Designing a minibinder for a bacterial type I site-specific deoxyribonuclease

The target is a bacterial type I site-specific deoxyribonuclease, with the sequence: MSNALYESDIEQLALEILKDEHDYKILYGPDISEGKYKEREYTEVILQGRLKKAVDTINDSIPDDAREEAIKKVLRTFSVSMMENNESFHRILTEGIDIKFNVGEGKSRTEKVWLIDFTNYDNNEFLAVNQFTIVENHNHKRPDIVLFINGIPLIVIELKNPIDENADVKAAFNQLQTYKQ

The starting binder is: MLYVVIYPPGAKSEDKEEKRRALEDALEAAAEFLDLVLTSPDGKPELSSALEFKVGGGDFRVEIFVVR

Folding the sequences together gives this model.
């Protein structure tokens, strides 16, 4: 029917497809933001525990201090770029993060810490979260579905009601622009 | 980051299996585009077009925007 249930049906169907066809883990936004299974504050967009687990798995030959420094750099970079250009963040994702550390006897070396394993995708976690509420500068935003790789949000999906197809495509685009702020 | 807007076929489409298949195609297109963005050396594919998928006389529309 073209009533209030259509958007909910489409959202659940999308989650089923992501789970069944693409092997995504499915989580409900409130479950990870409140209560027993909480793993994030509403102001945090990166799922830091999942990022750390992935970085530790992917970069197991690199010292823990270097991995922790890489994670700190990611969190600082992402926080700065929330209101700005994502080019530096894209470079970190695709080229890795250079970390310099000491190897003894006054020598140092630079290692590259990876956030995504492009060689073995089984080392990555693919997660879809519906109803993911974000609070930024006292504004509440709730994308229908956010897709994460290793705790990093990469895709925001907005599902529109088919009856509202007559609504301007520019209105949907404008809504997406508010999520960039 | 990608912003994906998906417009399901009109409410007159009552075939749930056709809706599912069209949505599968839309999500697969978004996933392929994400893979392209993540493996592109410059990381900025120029995409501002709507992708339309046909489902038994109805179309899903998918619009993908790259966050710059």
């Amino acid at each position: 029917m073209s009533n209030a249930l259509y958007e909910s049906d489409i959202e659940q169907l999308a989650l089923e497809i992501l789970k069944d066809e693409h092997d995504y883990k499915i989580l409900y936004g409130p479950d990870i933001s409140e209560g027993k299974y909480k793993e994030r504050e509403y102001t945090e967009v990166i799922l830091q525990g999942r990022l750390k687990k992935a970085v530790d798995t992917i970069n197991d030959s690199i010292p823990d201090d270097a991995r922790e420094e890489a994670i700190k750099k990611v969190l600082r970079t992402f926080s700065v770029s929330m209101m700005e250009n994502n080019e530096s963040f894209h470079r970190i994702l695709t080229e890795g993060i250079d970390i310099k550390f000491n190897v003894g006897e006054g020598k140092s070396r630079t290692e590259k810490v990876w956030l995504i394993d492009f060689t073995n995708y089984d080392n990555n976690e693919f997660l879809a979260v519906n109803q993911f509420t974000i609070v930024e500068n006292h504004n509440h935003k709730r994308p229908d579905i956010v897709l994460f790789i290793n705790g990093i949000p990469l895709i925001v999906i907005e599902l529109k009601n088919p009856i509202d197809e007559n609504a301007d495509v520019k209105a949907a685009f404008n809504q997406l622009q508010t999520y960039k702020q | 980051m990608l912003y994906v807007v998906i417009y399901p076929p009109g409410a007159k489409s009552e075939d749930k299996e056709e809706k599912r298949r069209a949505l599968e195609d839309a999500l697969e297109a978004a996933a392929e585009f994400l893979d392209l963005v993540l493996t592109s050396p410059d990381g900025k594919p120029e995409l501002s077009s709507a992708l339309e998928f046909k489902v038994g006389g109805g179309d899903f529309r998918v619009e993908i925007f790259v966050v710059r």

Every structure and every change in binding described here is a computed prediction, unconfirmed by measurement.

The first trial is A11L, at a binder loop alanine with no steady target contact. Does it compromise binding relative to the template, our best design so far? Prediction: yes, it does. The model cannot place the variant confidently, so no contacts explain why.

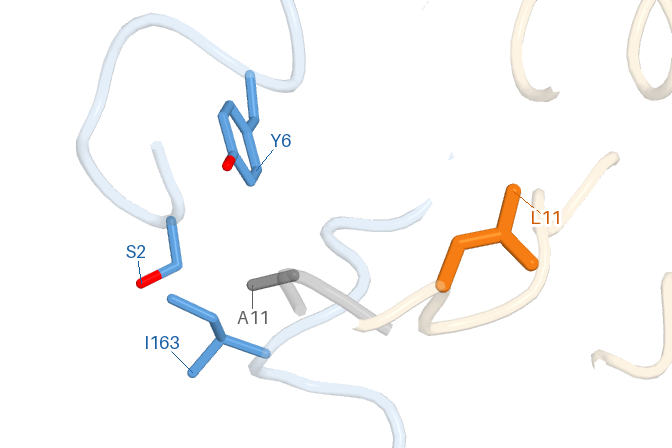
A11L overlaid on the template's pose near target Ser2, Tyr6 and Ile163, with the old side chain gray, the new one orange and the target blue. The close-ups each come from a single predicted structure, whose polar contacts are dashed; the description keeps to bonds found in a majority of the models.

Binder Tyr7, in the first strand, rests against target Lys160. Is binding lost with Y7F? Prediction: yes, it declines. No reliable pose emerges. The swap removes only a hydroxyl, which suggests that this polar tip is useful.

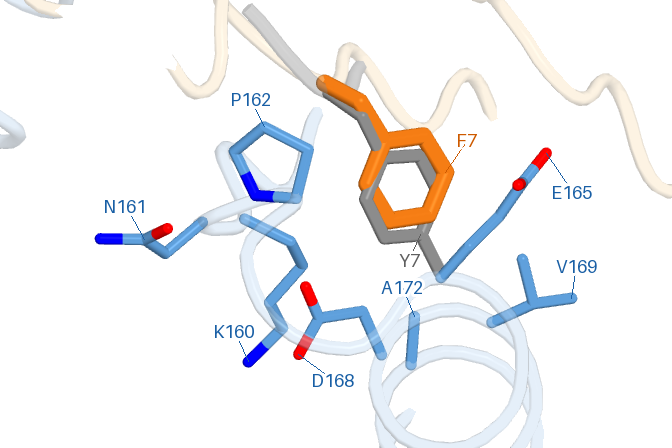
Y7F with target Lys160, Val169 and Ala172.

Binder Glu24, on the helix, touches target Ile17 and sits near the like charge of Glu21. Would E24W bind more weakly or more strongly? Prediction: weaker, most likely. The pose becomes uncertain. Tryptophan removes the repulsion but may be too bulky here.

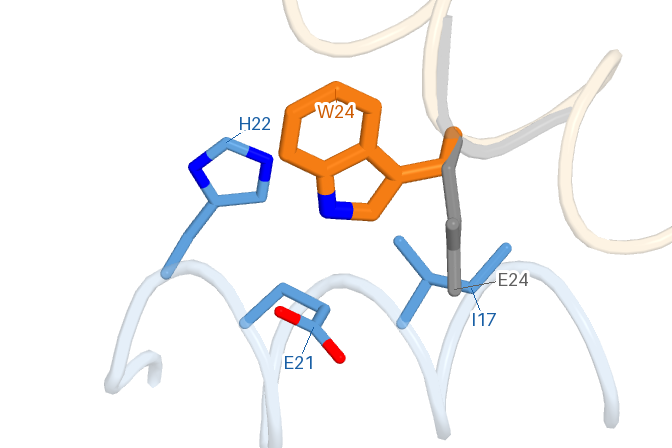
E24W with target Ile17, Glu21 and His22.

Next come two loop swaps, P8L and A11E. Binder Pro8 touches target Ile10 and Pro162, while Ala11 has no steady partner. What happens to target engagement? Prediction: probably no change. Leu8 keeps both contacts and adds a backbone hydrogen bond to target Lys160, and Glu11 finds no partner. Binder Glu63 and Phe65 reach target Val169, to no net benefit. The starting design remains the template.

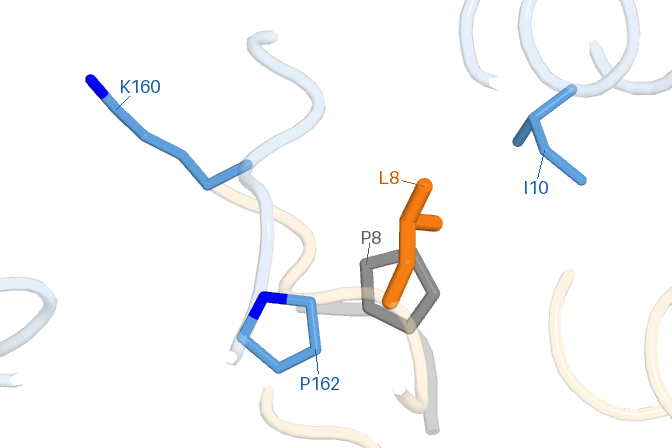
P8L with target Ile10, Lys160 and Pro162.

Binder Lys19, on the helix, only grazes target Tyr6 and Leu13. Does K19V improve binding? Prediction: yes, an improvement. Val19 settles against target Leu5, binder Tyr7 gains packing and a hydrogen bond to the backbone of target Val169, and binder Glu24 now touches target Glu21. A compact hydrophobic side chain probably suits this greasy patch better than a flexible, charged one. K19V joins the template.

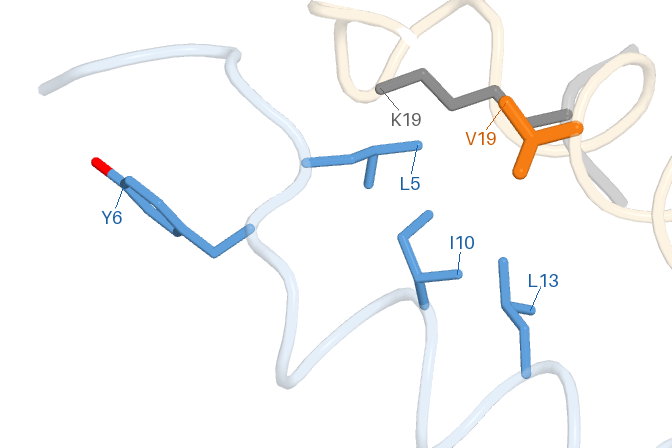
K19V with target Leu5, Tyr6, Ile10 and Leu13.

This trial pairs E24R with T39G, both on the binder's helix. Glu24 lies against target Ile17 and Glu21, and Thr39 has no lasting contact. Is the pair an advance on the template? Prediction: no, a step backward. Arg24 forms a salt bridge with target Glu21, but binder Tyr7 loses target Val169 and binder Leu38 loses target Leu93. Glycine may loosen the helix, though this trial cannot separate the swaps.

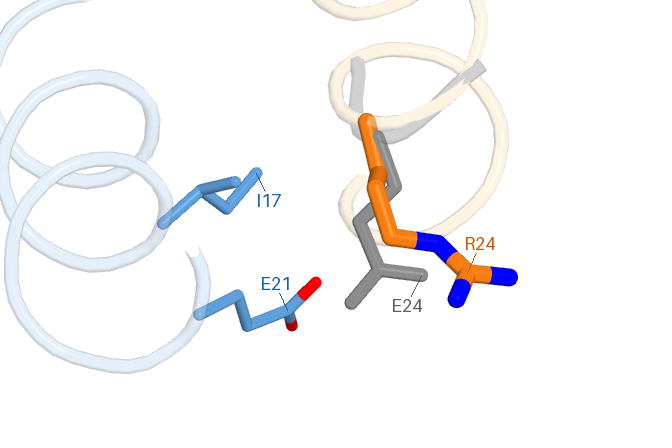
E24R with target Ile17 and Glu21.

Binder Leu23, on the helix, nestles among target Ile10, Leu13 and Ile17. Does L23F compromise binding? Prediction: yes, severely. The model finds no convincing pose. The site is probably too snug for a rigid aromatic ring.

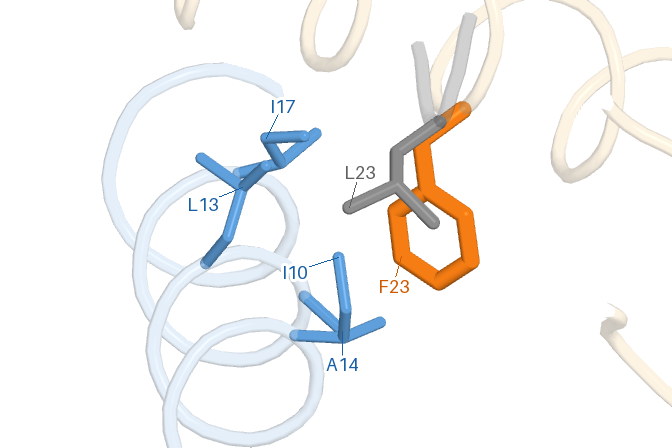
L23F with target Ile10, Leu13, Ala14 and Ile17.

Further along the helix, binder Leu34 leans on target Ile155. Is binding lost with L34Q? Prediction: yes, it declines. Gln34 still reaches Ile155, but binder Tyr7 loses its hold on target Val169. A polar amide is probably a poor partner for this hydrophobic stretch of target strand.

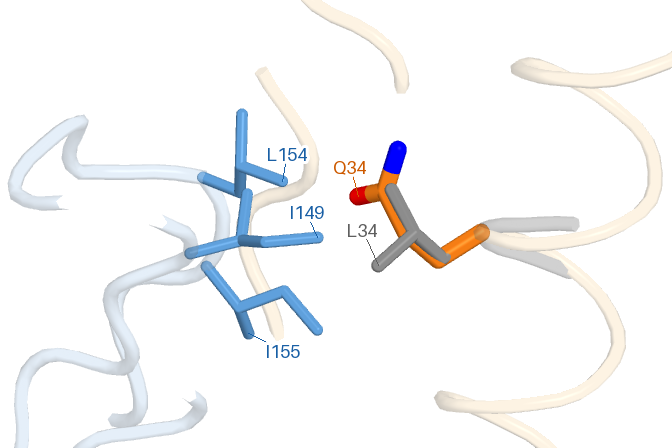
L34Q with target Ile149, Leu154 and Ile155.

Binder Leu2, in the first strand, forms backbone hydrogen bonds with target Leu154 and Val156, and its side chain covers Ile155. Would L2A bind more weakly or more strongly? Prediction: much weaker, most likely. No dependable pose remains. Alanine can make the same backbone bonds, so the leucine's packing is probably what secures this end of the strand.

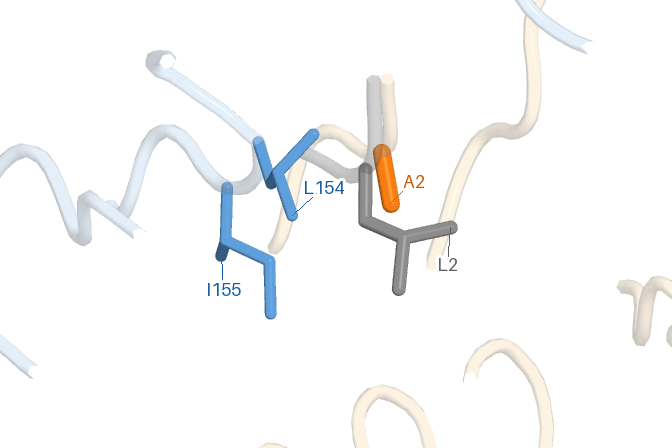
L2A with target Leu154 and Ile155.

Now A11L and E24R go in together. In this template, binder Ala11 has a backbone hydrogen bond with target Leu5, and Glu24 touches target Ile17 and Glu21. What follows for target engagement? Prediction: probably weaker engagement. Leu11 keeps the backbone bond, and Arg24 keeps its packing while forming a salt bridge to Glu21. These contacts do not explain the decline.

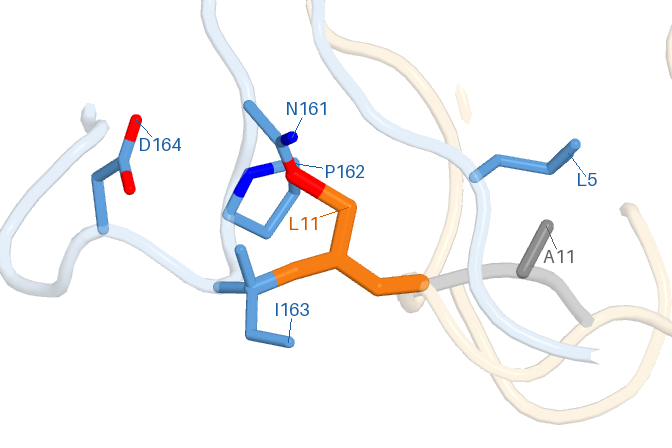
A11L, with the old binder overlaid on the new pose, near target Leu5, Pro162 and Ile163.

Another trial combines A11L with L27F. Binder Ala11 bonds to the backbone of target Leu5, while Leu27, on the helix, meets target Ala14, Ile17 and Leu18. Does the pair improve binding? Prediction: yes, a large improvement. Leu11 adds packing against Leu5, and Phe27 keeps the leucine's partners while extending to target Ile157. Binder Ile6 gives up that Ile157 contact, binder Tyr7 loses its hydrogen bond to target Val169, and binder Phe65 leaves target Phe173. The ring plausibly fills space between the target's helix and strand, but L27F is never tried alone, so the credit belongs to the pair. Both join the template.

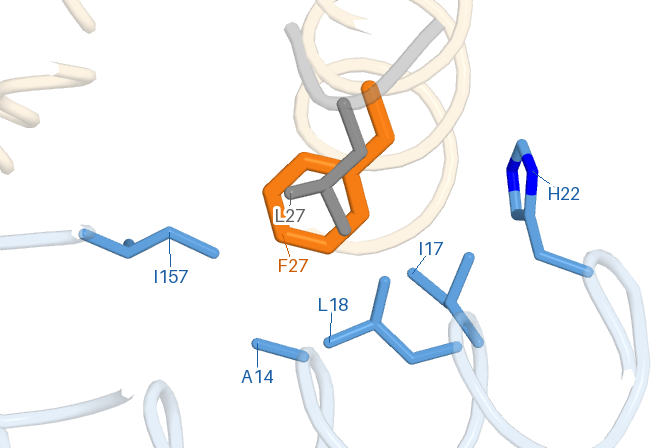
L27F with target Ala14, Ile17, Leu18 and Ile157.

Binder Leu38, late in the helix, sits against target Leu93 and Phe118. Is L38M an advance on the template? Prediction: no, a step backward. Met38 keeps Phe118 but loses Leu93. Leucine's branched shape probably spans the two better.

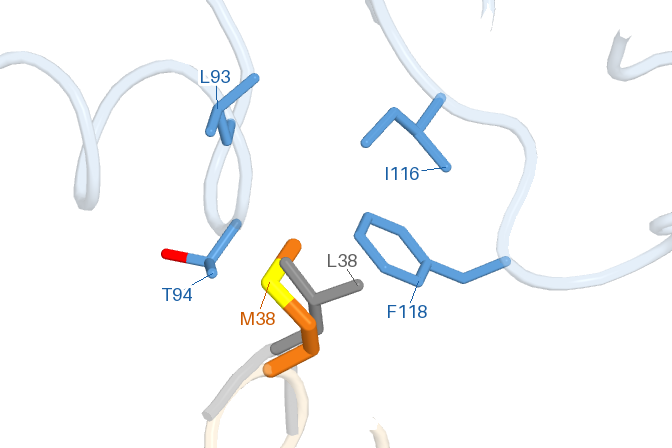
L38M with target Leu93 and Phe118.

Next door, binder Val37 hydrogen-bonds through its backbone to target His90. Does V37M compromise binding? Prediction: no, it's an improvement. Met37 keeps that bond, and the gains lie elsewhere: binder Ser13 bonds to the backbone of target Asn3, and binder Leu38 reaches target Ile116. Methionine favors a helix more than valine does, so the benefit may be indirect. V37M joins the template.

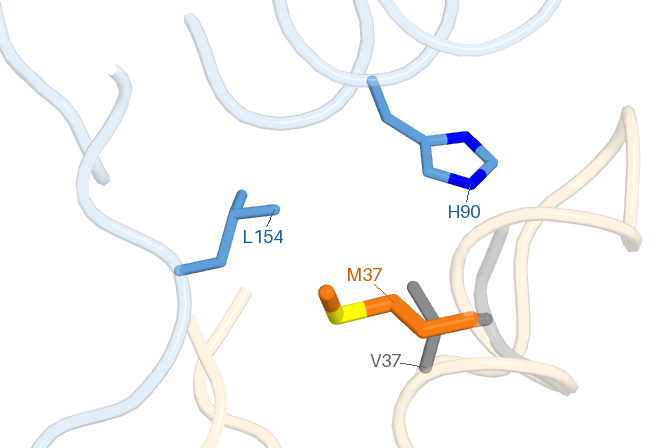
V37M with target His90 and Leu154.

E24R is now tried alone, with binder Glu24 still beside target Ile17 and the like-charged Glu21. Is binding lost? Prediction: no, it's preserved at about the same level. Arg24 touches Glu21 without a salt bridge and lets go of Ile17, while binder Lys12 picks up target Asn3. Relieving the repulsion seems to be worth little, and the template keeps Glu24.

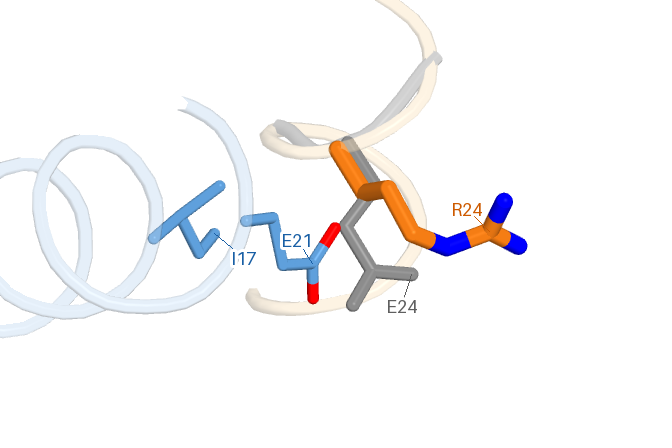
E24R with target Ile17 and Glu21.

Binder Val5, in the first strand, lies against target Glu158 and Lys160. Would V5N bind more weakly or more strongly? Prediction: stronger, most likely. Asn5 keeps only the Lys160 contact, and binder Val19 regains its packing on target Leu5. A polar side chain may suit these charged neighbors, though no new hydrogen bond appears to support that idea. V5N joins the template.

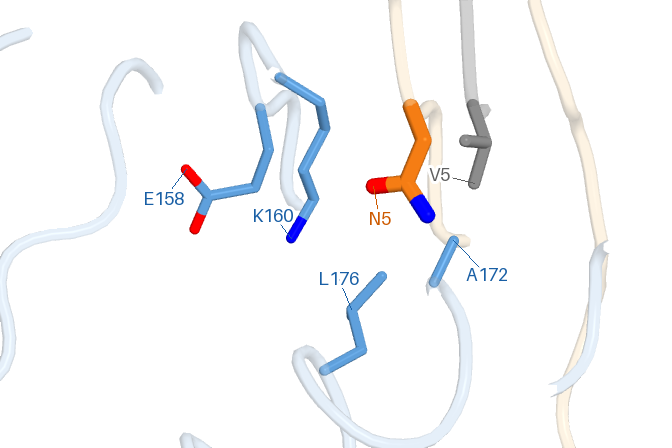
V5N with target Glu158 and Lys160.

Binder Ser40, in the loop after the helix, just brushes target His90 and Thr94. What does S40D do to target engagement? Prediction: probably no change. Asp40 stays just as peripheral, which may be why its charge matters little. Binder Met1, Val67 and Arg68 gain contacts with target Ile155, Glu84 and Asn85, respectively, without a net benefit. The template keeps Ser40.

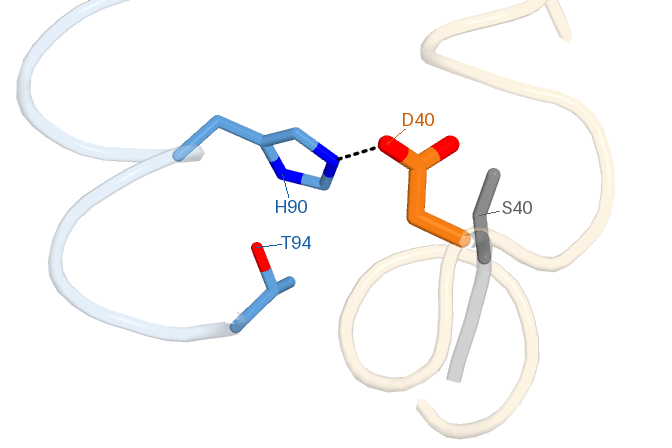
S40D with target His90 and Thr94.

The best design overall carries V5N, A11L, K19V, L27F and V37M. It has a confidently modelled interface and is predicted to bind far better than the start: MLYVNIYPPGLKSEDKEEVRRALEDAFEAAAEFLDLMLTSPDGKPELSSALEFKVGGGDFRVEIFVVR

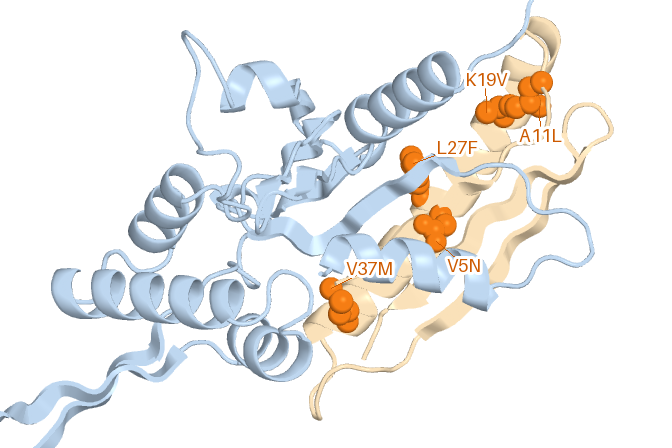
The final complex, with the target pale blue, the binder pale orange and the side chains that differ from the start as orange spheres.

So what does this target want? The predictions favor a binder strand that pairs with the target's strand from Leu154 to Lys160, through the backbones of binder Leu2, Val4 and Ile6. Position 2 needs enough hydrophobic bulk to cover target Ile155, position 5 does better with asparagine than valine, and position 7 prefers tyrosine to phenylalanine.

On the binder's helix, they favor hydrophobic side chains of well-matched shape: valine at 19 against target Leu5, leucine at 23 against target Leu13 and Ile17, leucine at 34 on the target strand, leucine at 38 by target Leu93, and methionine at 37. Phenylalanine at 27, reaching target Ile157, is favored together with leucine at 11, a swap that fares poorly in its other settings.

They argue against shrinking binder Leu2, making Leu34 polar, replacing Leu38 with methionine, or putting phenylalanine at 23 or tryptophan at 24. New charges at 24 and 40 bring no predicted gain, even in variants where Arg24 forms a salt bridge.